The target is the large ribosomal subunit protein uL29 from the Parcubacteria group.

Target sequence: MDFQDISKKSKEDLQTLLSEQREELRELRFKLAANQLKSVRKVRVARNTIARIQTRLKQMQSEETTTA

Starting nanobody, numbered sequentially along the chain: QVQLVESGGGLVQTGGSLRLSCAASGRTSSTKLYGWFRQAPGKEREFVSSITGSGGFTFYANSVKGRFTISRDNAKNTVYLQMNSLKAEDTAVYYCAASEVLLVFSPDPRDWDYWGQGTQVTVSS

Predicted starting complex, target first:
């Protein structure tokens, strides 16, 4: 899966995905603090995914301003 | 404790279509992500497609985008992969996978918790 899938999602879809991924990160961090998470890798992946979605949303705001 | 069973593989000519099925059973209520991977002989297992457990979002590898469609039937706990316009390079064993964690951009097999046995897809010219 590469960044191009993010670029084709609507702004509404990306905002929903961002919210869901942030909720998942909170759950992962809670499990990590409770020593119930086997792989810290999932925390790292969740954070990276959030960052990619945020980057695309910022790009869309710039594109919207430029074309409007 | 999720069991995944793939079906629908087979031999098809270039340009043809197949629909793969993945039946999920066991404790499926905690599953947040379903996906398909494939592995050709001598190659590493590669990401093909994924769908959120809610069915709201789908993702595809660039090599299959526009040709493959992932879907889910929540009532049957079954995930489908509709493969159209098949090419020789699509020949592989296709694996269904599931994760209890919503990692929407997780093409690494190490991030997936449950795996099926695989179903062979062979595309001949």
């Amino acid at each position: 899966m590469d960044f191009q899938d993010i670029s084709k999602k609507s702004k509404e879809d990306l905002q929903t995905l961002l919210s869901e991924q942030r909720e998942e990160l909170r759950e992962l961090r809670f499990k990590l603090a409770a020593n119930q998470l086997k792989s810290v890798r999932k925390v790292r992946v969740a954070r990276n995914t959030i960052a990619r979605i945020q980057t695309r949303l910022k790009q869309m705001q710039s594109e919207e301003t430029t074309t409007a | 404790q999720v069991q995944l069973v793939e079906s629908g593989g087979g031999l098809v000519q270039t340009g043809g279509s197949l629909r793969l099925s993945c039946a999920a059973s066991g404790r499926t209520s905690s599953t947040k992500l379903y996906g398909w991977f494939r592995q050709a002989p001598g190659k590493e297992r590669e990401f093909v497609s994924s769908i959120t457990g809610s069915g709201g979002f789908t993702f595809y590898a660039n090599s299959v985008k526009g040709r493959f469609t992932i879907s889910r039937d929540n009532a049957k706990n079954t995930v489908y992969l509709q493969m159209n316009s098949l090419k020789a390079e699509d020949t592989a064993v296709y694996y269904c996978a599931a994760s209890e964690v919503l990692l929407v951009f997780s093409p690494d097999p190490r991030d997936w918790d449950y795996w099926g046995q695989g179903t062979q897809v062979t595309v001949s010219s």

All structures and binding effects here are computed rather than measured, and they may be mistaken.

## Trial 1: F57N

We begin with F57N in CDR2, which is predicted to be deleterious. In the starting design, our reference, F57 lies against D13, T16 and L17 on a target helix. With asparagine, the complex cannot be modelled reliably. A polar amide may suit this partly nonpolar patch poorly.

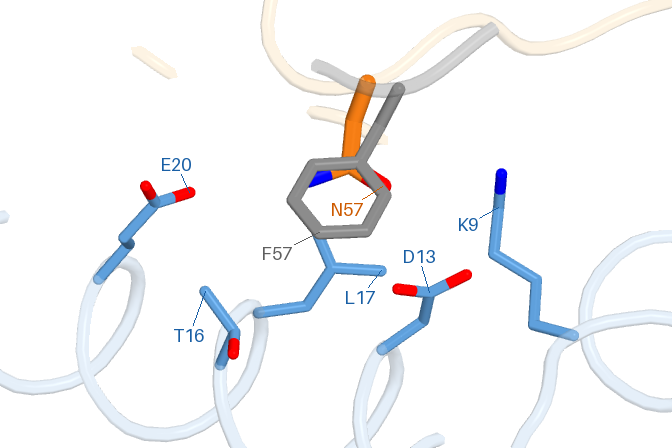
F57N near target K9, D13, T16, L17 and E20, with the old side chain gray, the new one orange and target residues blue. Each close-up shows one of several predicted models, with close polar atoms joined by dashes; only those that persist from model to model count as bonds in the text.

## Trial 2: T58A

Next door, T58A leaves predicted binding unchanged. Threonine and alanine both make a backbone hydrogen bond to target K9, which probably explains why trimming the side chain matters so little. The reference keeps T58.

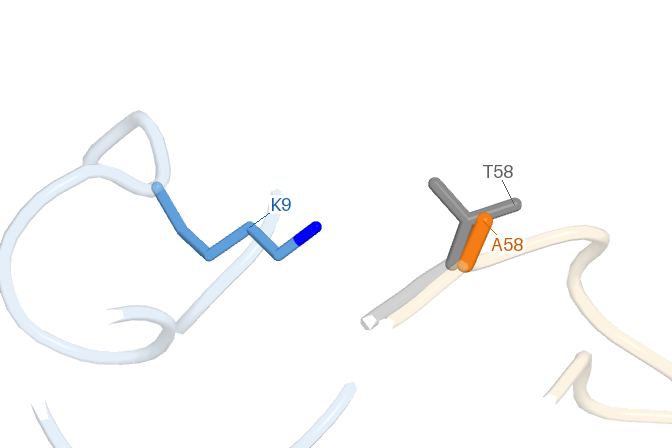
T58A beside target K9.

## Trial 3: S106D

Moving to CDR3, S106D is predicted to be neutral. Serine only grazes target V45, while aspartate rests against it more fully. A carboxylate has little to gain from a hydrocarbon neighbor, and we keep the serine.

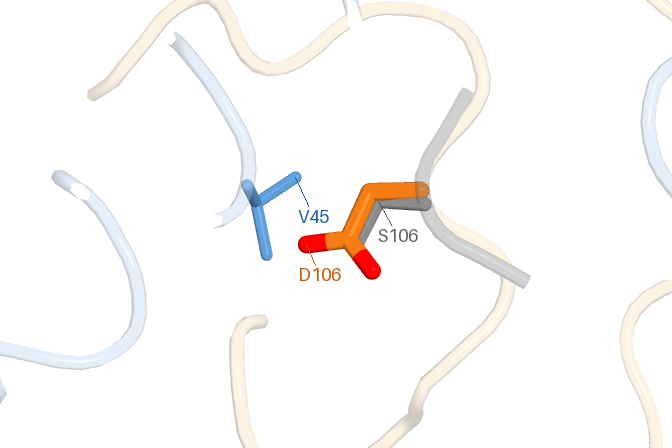
S106D beside target V45.

## Trial 4: K32Q/F57K/T58D

The combination K32Q/F57K/T58D scores below the reference. It removes the charge that lets K32, in CDR1, form salt bridges with target E24 and E27. It also puts charges at binder position 57, facing target L17, and at neighboring 58. No dependable binding mode emerges, so we cannot assign blame, and the set is dropped.

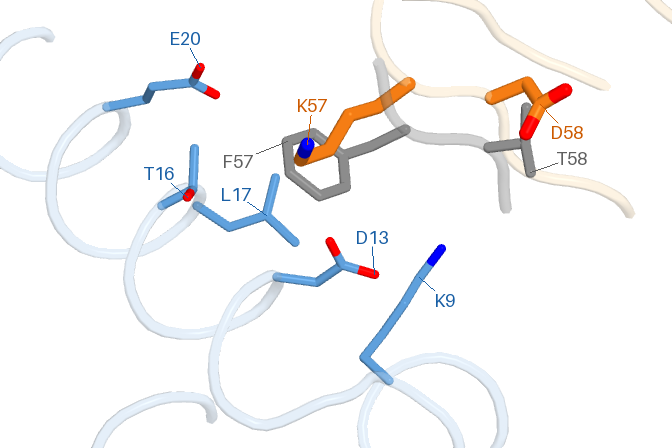
F57K and T58D with target K9, D13, T16, L17 and E20.

## Trial 5: F57L/F59L

With F57L/F59L, predicted binding is reduced. Both CDR2 rings contact target L17, with F57 also covering D13 and T16, and F59 reaching K9. Leucines preserve the nonpolar character, yet the variant's placement is uncertain. Hydrophobicity alone seems insufficient for this pair, and both phenylalanines stay.

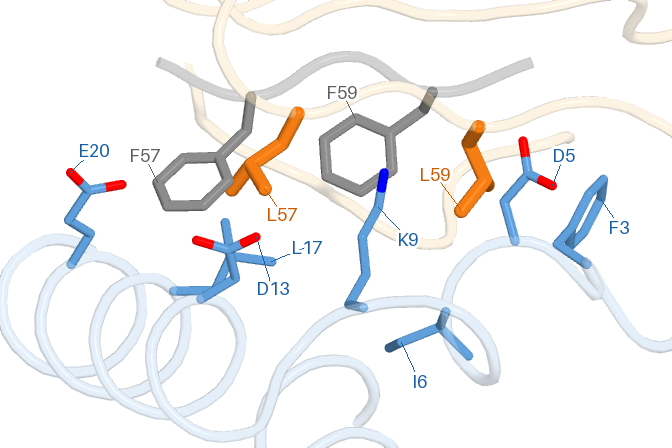
F57L and F59L with target F3, D5, I6, K9, D13, L17 and E20.

## Trial 6: K32H/L102T/L103V

K32H/L102T/L103V is predicted to be deleterious. Histidine, mostly uncharged at neutral pH, is an unlikely substitute in the K32 salt bridges. In CDR3, L102 lies along target E20 and E24 with a backbone hydrogen bond to Q21, and L103 meets K42, V45 and A46. Both become shorter, but without a trustworthy model we cannot tell which change matters. None is kept.

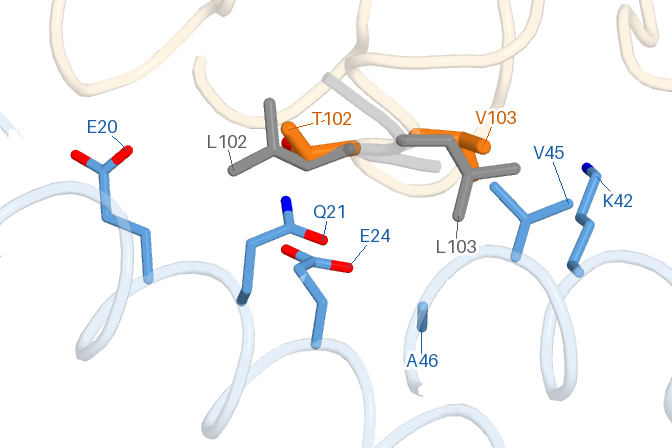
L102T and L103V with target E20, Q21, E24, K42, V45 and A46.

## Trial 7: K32V/S50N/L103F

Predicted binding is reduced for K32V/S50N/L103F. Valine cannot form salt bridges with target E24 and E27, and phenylalanine brings extra bulk toward target V45 and A46. Binder S50, in CDR2, has no consistent contact to lose. Lost charge or crowding could be responsible, but the variant finds no convincing position on the target, and we discard it.

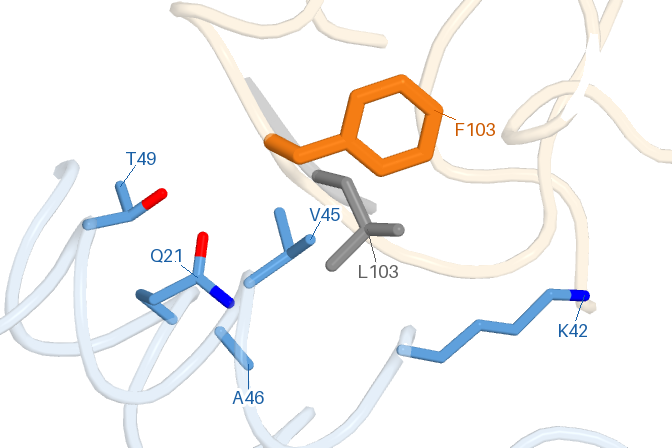
L103F with target Q21, K42, V45, A46 and T49.

## Trial 8: F59Y/V101N/L102T

F59Y/V101N/L102T scores below the reference and is set aside. Binder V101 normally sits among target E24, L28 and K42. Each mutation adds a polar group to a side chain engaged in packing, which may be costly if that group is buried without a partner. The modelled complex is too uncertain to check this.

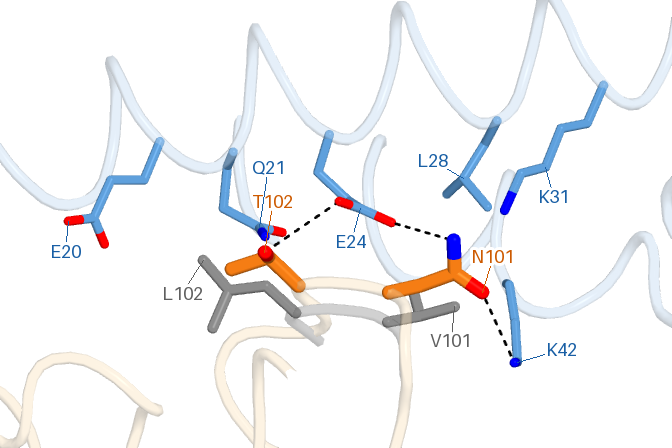
V101N and L102T with target E20, Q21, E24, L28, K31 and K42.

## Trial 9: K32R/F59Y

The pair K32R/F59Y is predicted to be deleterious. Chemically, these are mild changes: arginine keeps the positive charge facing target E24 and E27, and tyrosine keeps the ring that meets K9 and L17. Even so, no reliable complex results. Either site may be sensitive to exact shape, and the starting design remains our reference.

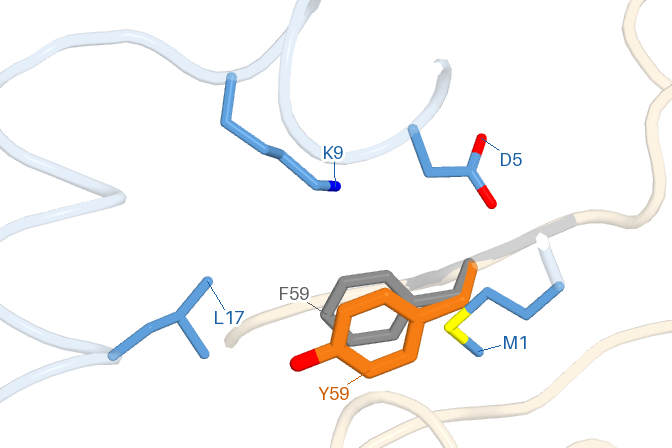
F59Y laid onto the earlier design's pose, with target M1, D5, K9 and L17.

## Trial 10: D108E

For D108E in CDR3, predicted binding is unchanged. Aspartate forms a salt bridge with target R41, whereas the longer glutamate makes no lasting contact. That bridge appears dispensable, perhaps because binder D111 also pairs with R41. We keep D108.

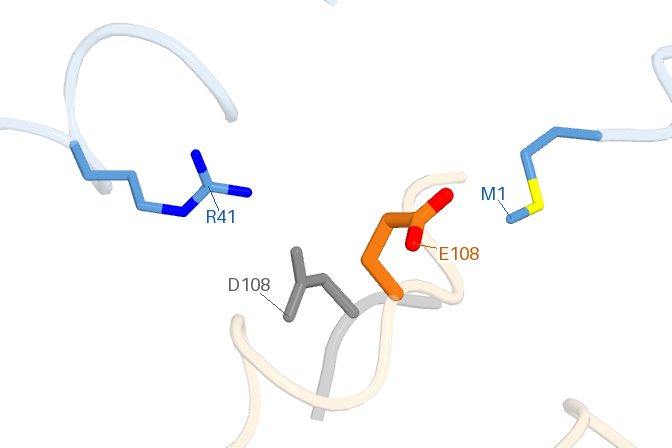
D108E with target M1 and R41.

## Trial 11: F57A/F59M/F105Y

F57A/F59M/F105Y is predicted to be neutral. A57 only brushes target L17 and E20, and M59 contacts D5 and K9, leaving L17. In CDR3, Y105 trades the phenylalanine's contact with target M1 for packing and a hydrogen bond to the backbone at D2.

Elsewhere, binder Y60 loses its backbone hydrogen bond to target D5, and L103 loses target K42. Gains may offset losses. The reference stands, but we learn that the CDR2 rings are replaceable in some combinations.

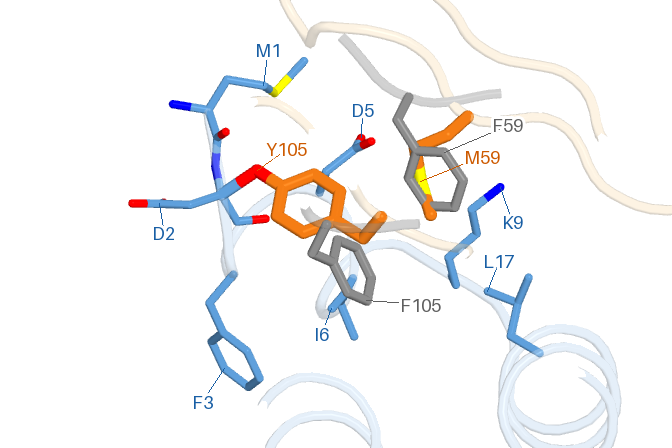
F59M and F105Y with target M1, D2, F3, D5, I6, K9 and L17.

## Trial 12: G55S/F105L

With G55S/F105L, predicted binding is improved, and this becomes the reference. In CDR2, glycine has no steady partner, while serine hydrogen-bonds to target E20. L105 keeps the contact with target M1 and adds I6, T49 and R52, suggesting that a branched aliphatic side chain fits well between the target's N-terminal loop and helix. Either mutation, or both, could supply the gain.

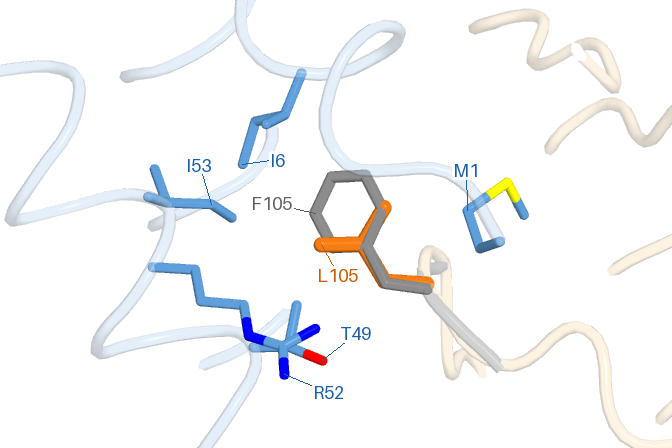
F105L with target M1, I6, T49, R52 and I53.

## Trial 13: S54D/L103V/V104I

S54D/L103V/V104I scores level with the new reference and is not adopted. In CDR2, D54 loses serine's faint contact with target E20, unsurprising for like charges. V103 keeps target V45 but gives up K42 and A46, while position 104 shifts from target Q21 to T49. Contacts are rearranged with no predicted net benefit.

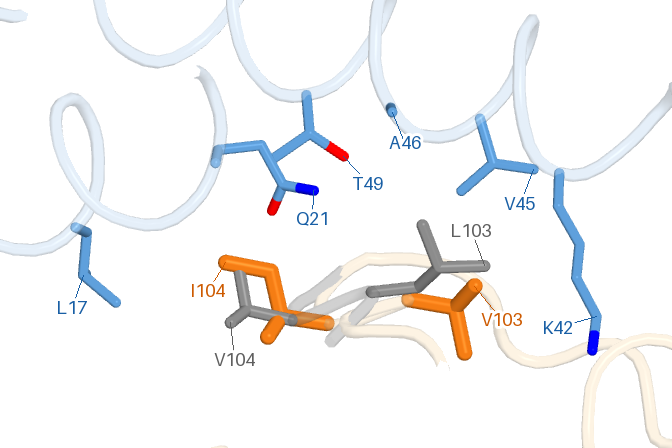
L103V and V104I with target L17, Q21, K42, V45, A46 and T49.

## Trial 14: S55G/F57I

S55G/F57I is predicted to be deleterious. Returning to glycine removes the S55 hydrogen bond to target E20, although binder S54 picks one up. I57 retains target T16 and L17 but loses D13. Either loss could explain the drop, and the reference is retained.

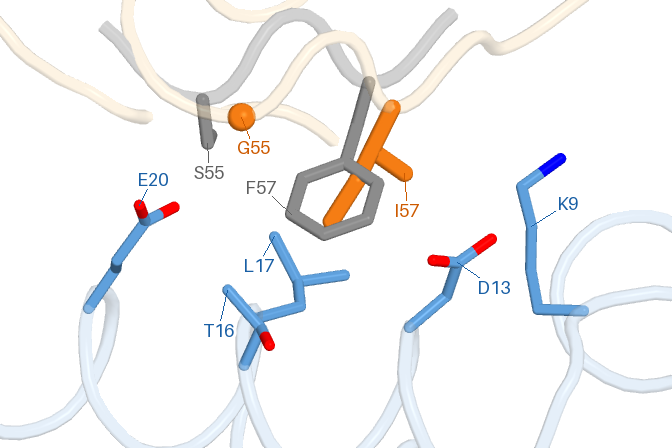
S55G and F57I with target K9, D13, T16, L17 and E20.

## Trial 15: S54R

On its own, S54R is predicted to be neutral. Serine just skims target E20, while arginine reaches E23 and forms a salt bridge. The charges match, but the pairing may barely repay the cost of displacing water and restraining a long side chain. S54 stays.

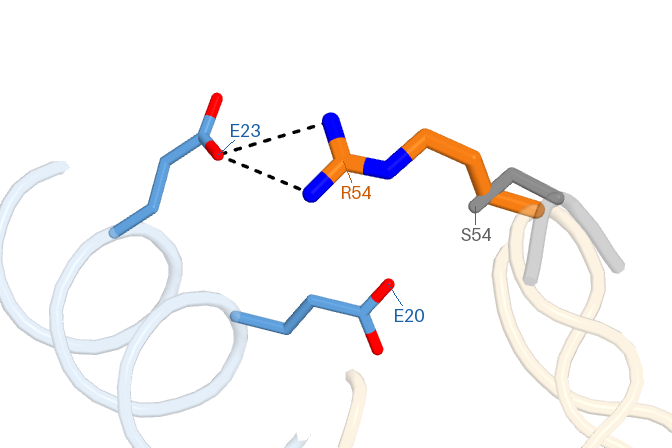
S54R with target E20 and E23.

## Trial 16: S50K/L102V/S106Q

Predicted binding is reduced with S50K/L102V/S106Q. V102 still lies against target E20 and E24 but loses the backbone hydrogen bond to Q21. K50 finds no stable partner, and Q106 swaps light contacts with target M1 and V45 for one with R52.

Binder F59, V101 and L103 also lose target L17, L28 and K42 respectively, although L103 gains T49. The interface appears to loosen, and we reject the set.

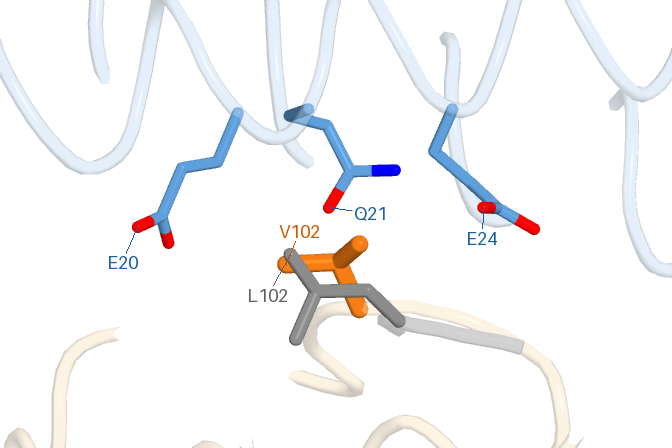
L102V with target E20, Q21 and E24.

## Trial 17: S54R/V104P/P107T

S54R/V104P/P107T scores above the reference and replaces it. R54 rests on target E20 and bridges to E23. P104 leaves target Q21 for L17 and T49, while T107 gives up proline's contact with M1.

Since S54R alone is neutral on the same background, the CDR3 mutations probably contribute, possibly together with it. Moving the proline may shape the loop to suit the helical surface.

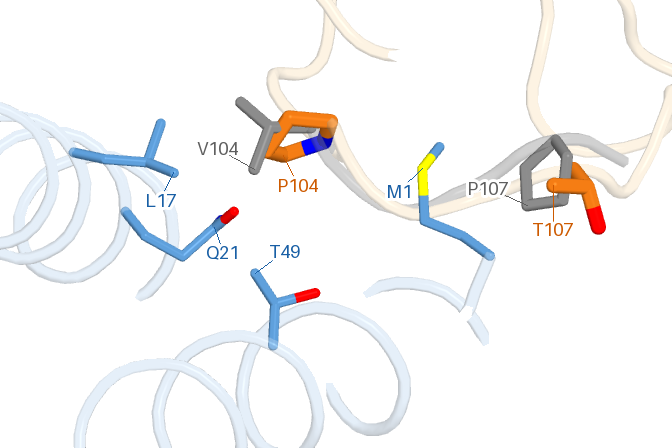
V104P and P107T with target M1, L17, Q21 and T49.

## Trial 18: F57I

F57I, now tested alone, is predicted to be beneficial and is carried forward. Isoleucine holds target D13, T16 and L17 and adds K9. Binder L102 gains a backbone hydrogen bond to target E24, while Y60 loses its bond to D5.

The compact side chain may let the nanobody settle differently. Trial 14 pairs this mutation with S55G on an earlier reference, so its value seems to depend on context.

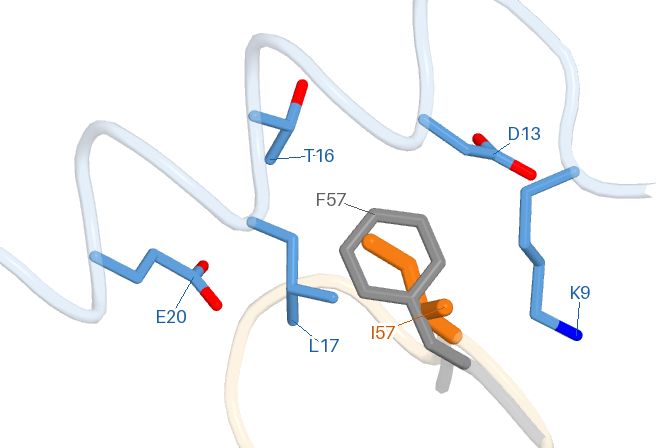
F57I with target K9, D13, T16, L17 and E20.

## Trial 19: T31I/T58A/W112F

With T31I/T58A/W112F, predicted binding is improved, and we adopt all three. Positions 31 in CDR1 and 112 in CDR3 have no persistent target contact before or after, and A58 keeps the backbone hydrogen bond to target K9.

These contacts do not explain the gain, which may be indirect. Binder L105 now reaches target F3, and T107 hydrogen-bonds to the backbone of target D2, while L103 loses target K42.

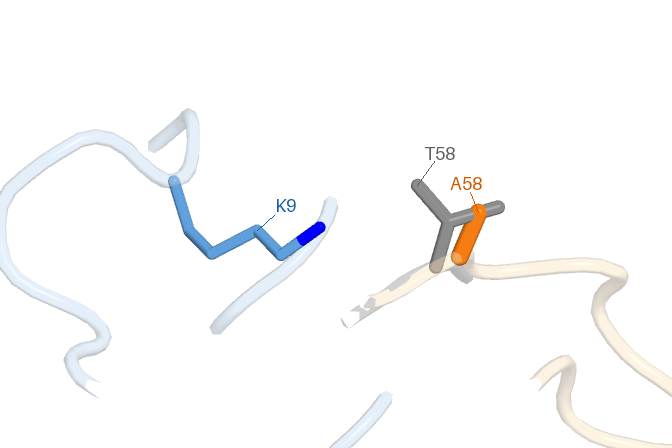
T58A next to target K9.

## What this target wants

The best design overall carries T31I/S54R/G55S/F57I/T58A/V104P/F105L/P107T/W112F. It scores far above the start, with a confidently predicted interface.

Final sequence: QVQLVESGGGLVQTGGSLRLSCAASGRTSSIKLYGWFRQAPGKEREFVSSITGRSGIAFYANSVKGRFTISRDNAKNTVYLQMNSLKAEDTAVYYCAASEVLLPLSTDPRDFDYWGQGTQVTVSS

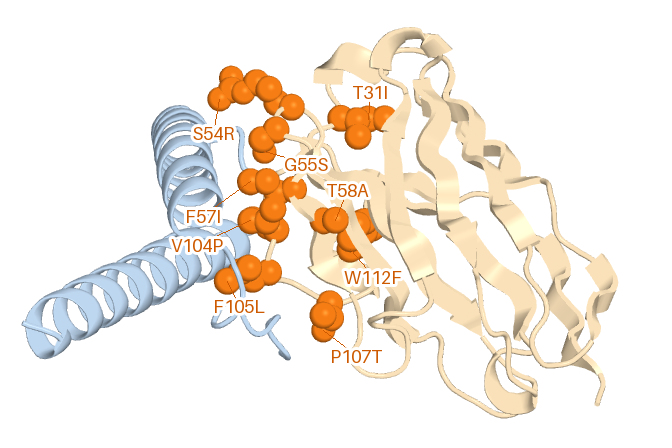
The final complex, with the target pale blue, the binder pale orange and side chains that differ from the start as orange spheres.

The predictions favor nonpolar side chains at the heart of the interface. Binder I57, F59 and P104 gather around target L17, V101 meets L28, and L103 covers V45 and A46. L102 lies along target E20 and E24, with backbone hydrogen bonds to Q21 and E24.

They also favor close engagement of the target's N-terminal loop. Binder L105 contacts F3, Q4 and I6, and the backbones of L105, T107 and A58 bond to Q4, D2 and K9 respectively.

Around this core, the favored design matches charges. Binder K32 pairs with target E24 and E27, and R54 with E20 and E23, while S55 hydrogen-bonds to E20. Binder D108 and D111 face target R41, and D113 faces K42. Still, adding or losing a single salt bridge can be neutral.

The predictions argue against asparagine or lysine at 57, and for caution in replacing K32, shortening L102 or introducing tyrosine at 59. Apart from F57N, those warnings come only from combined mutations, so they mark places to take care rather than individual causes.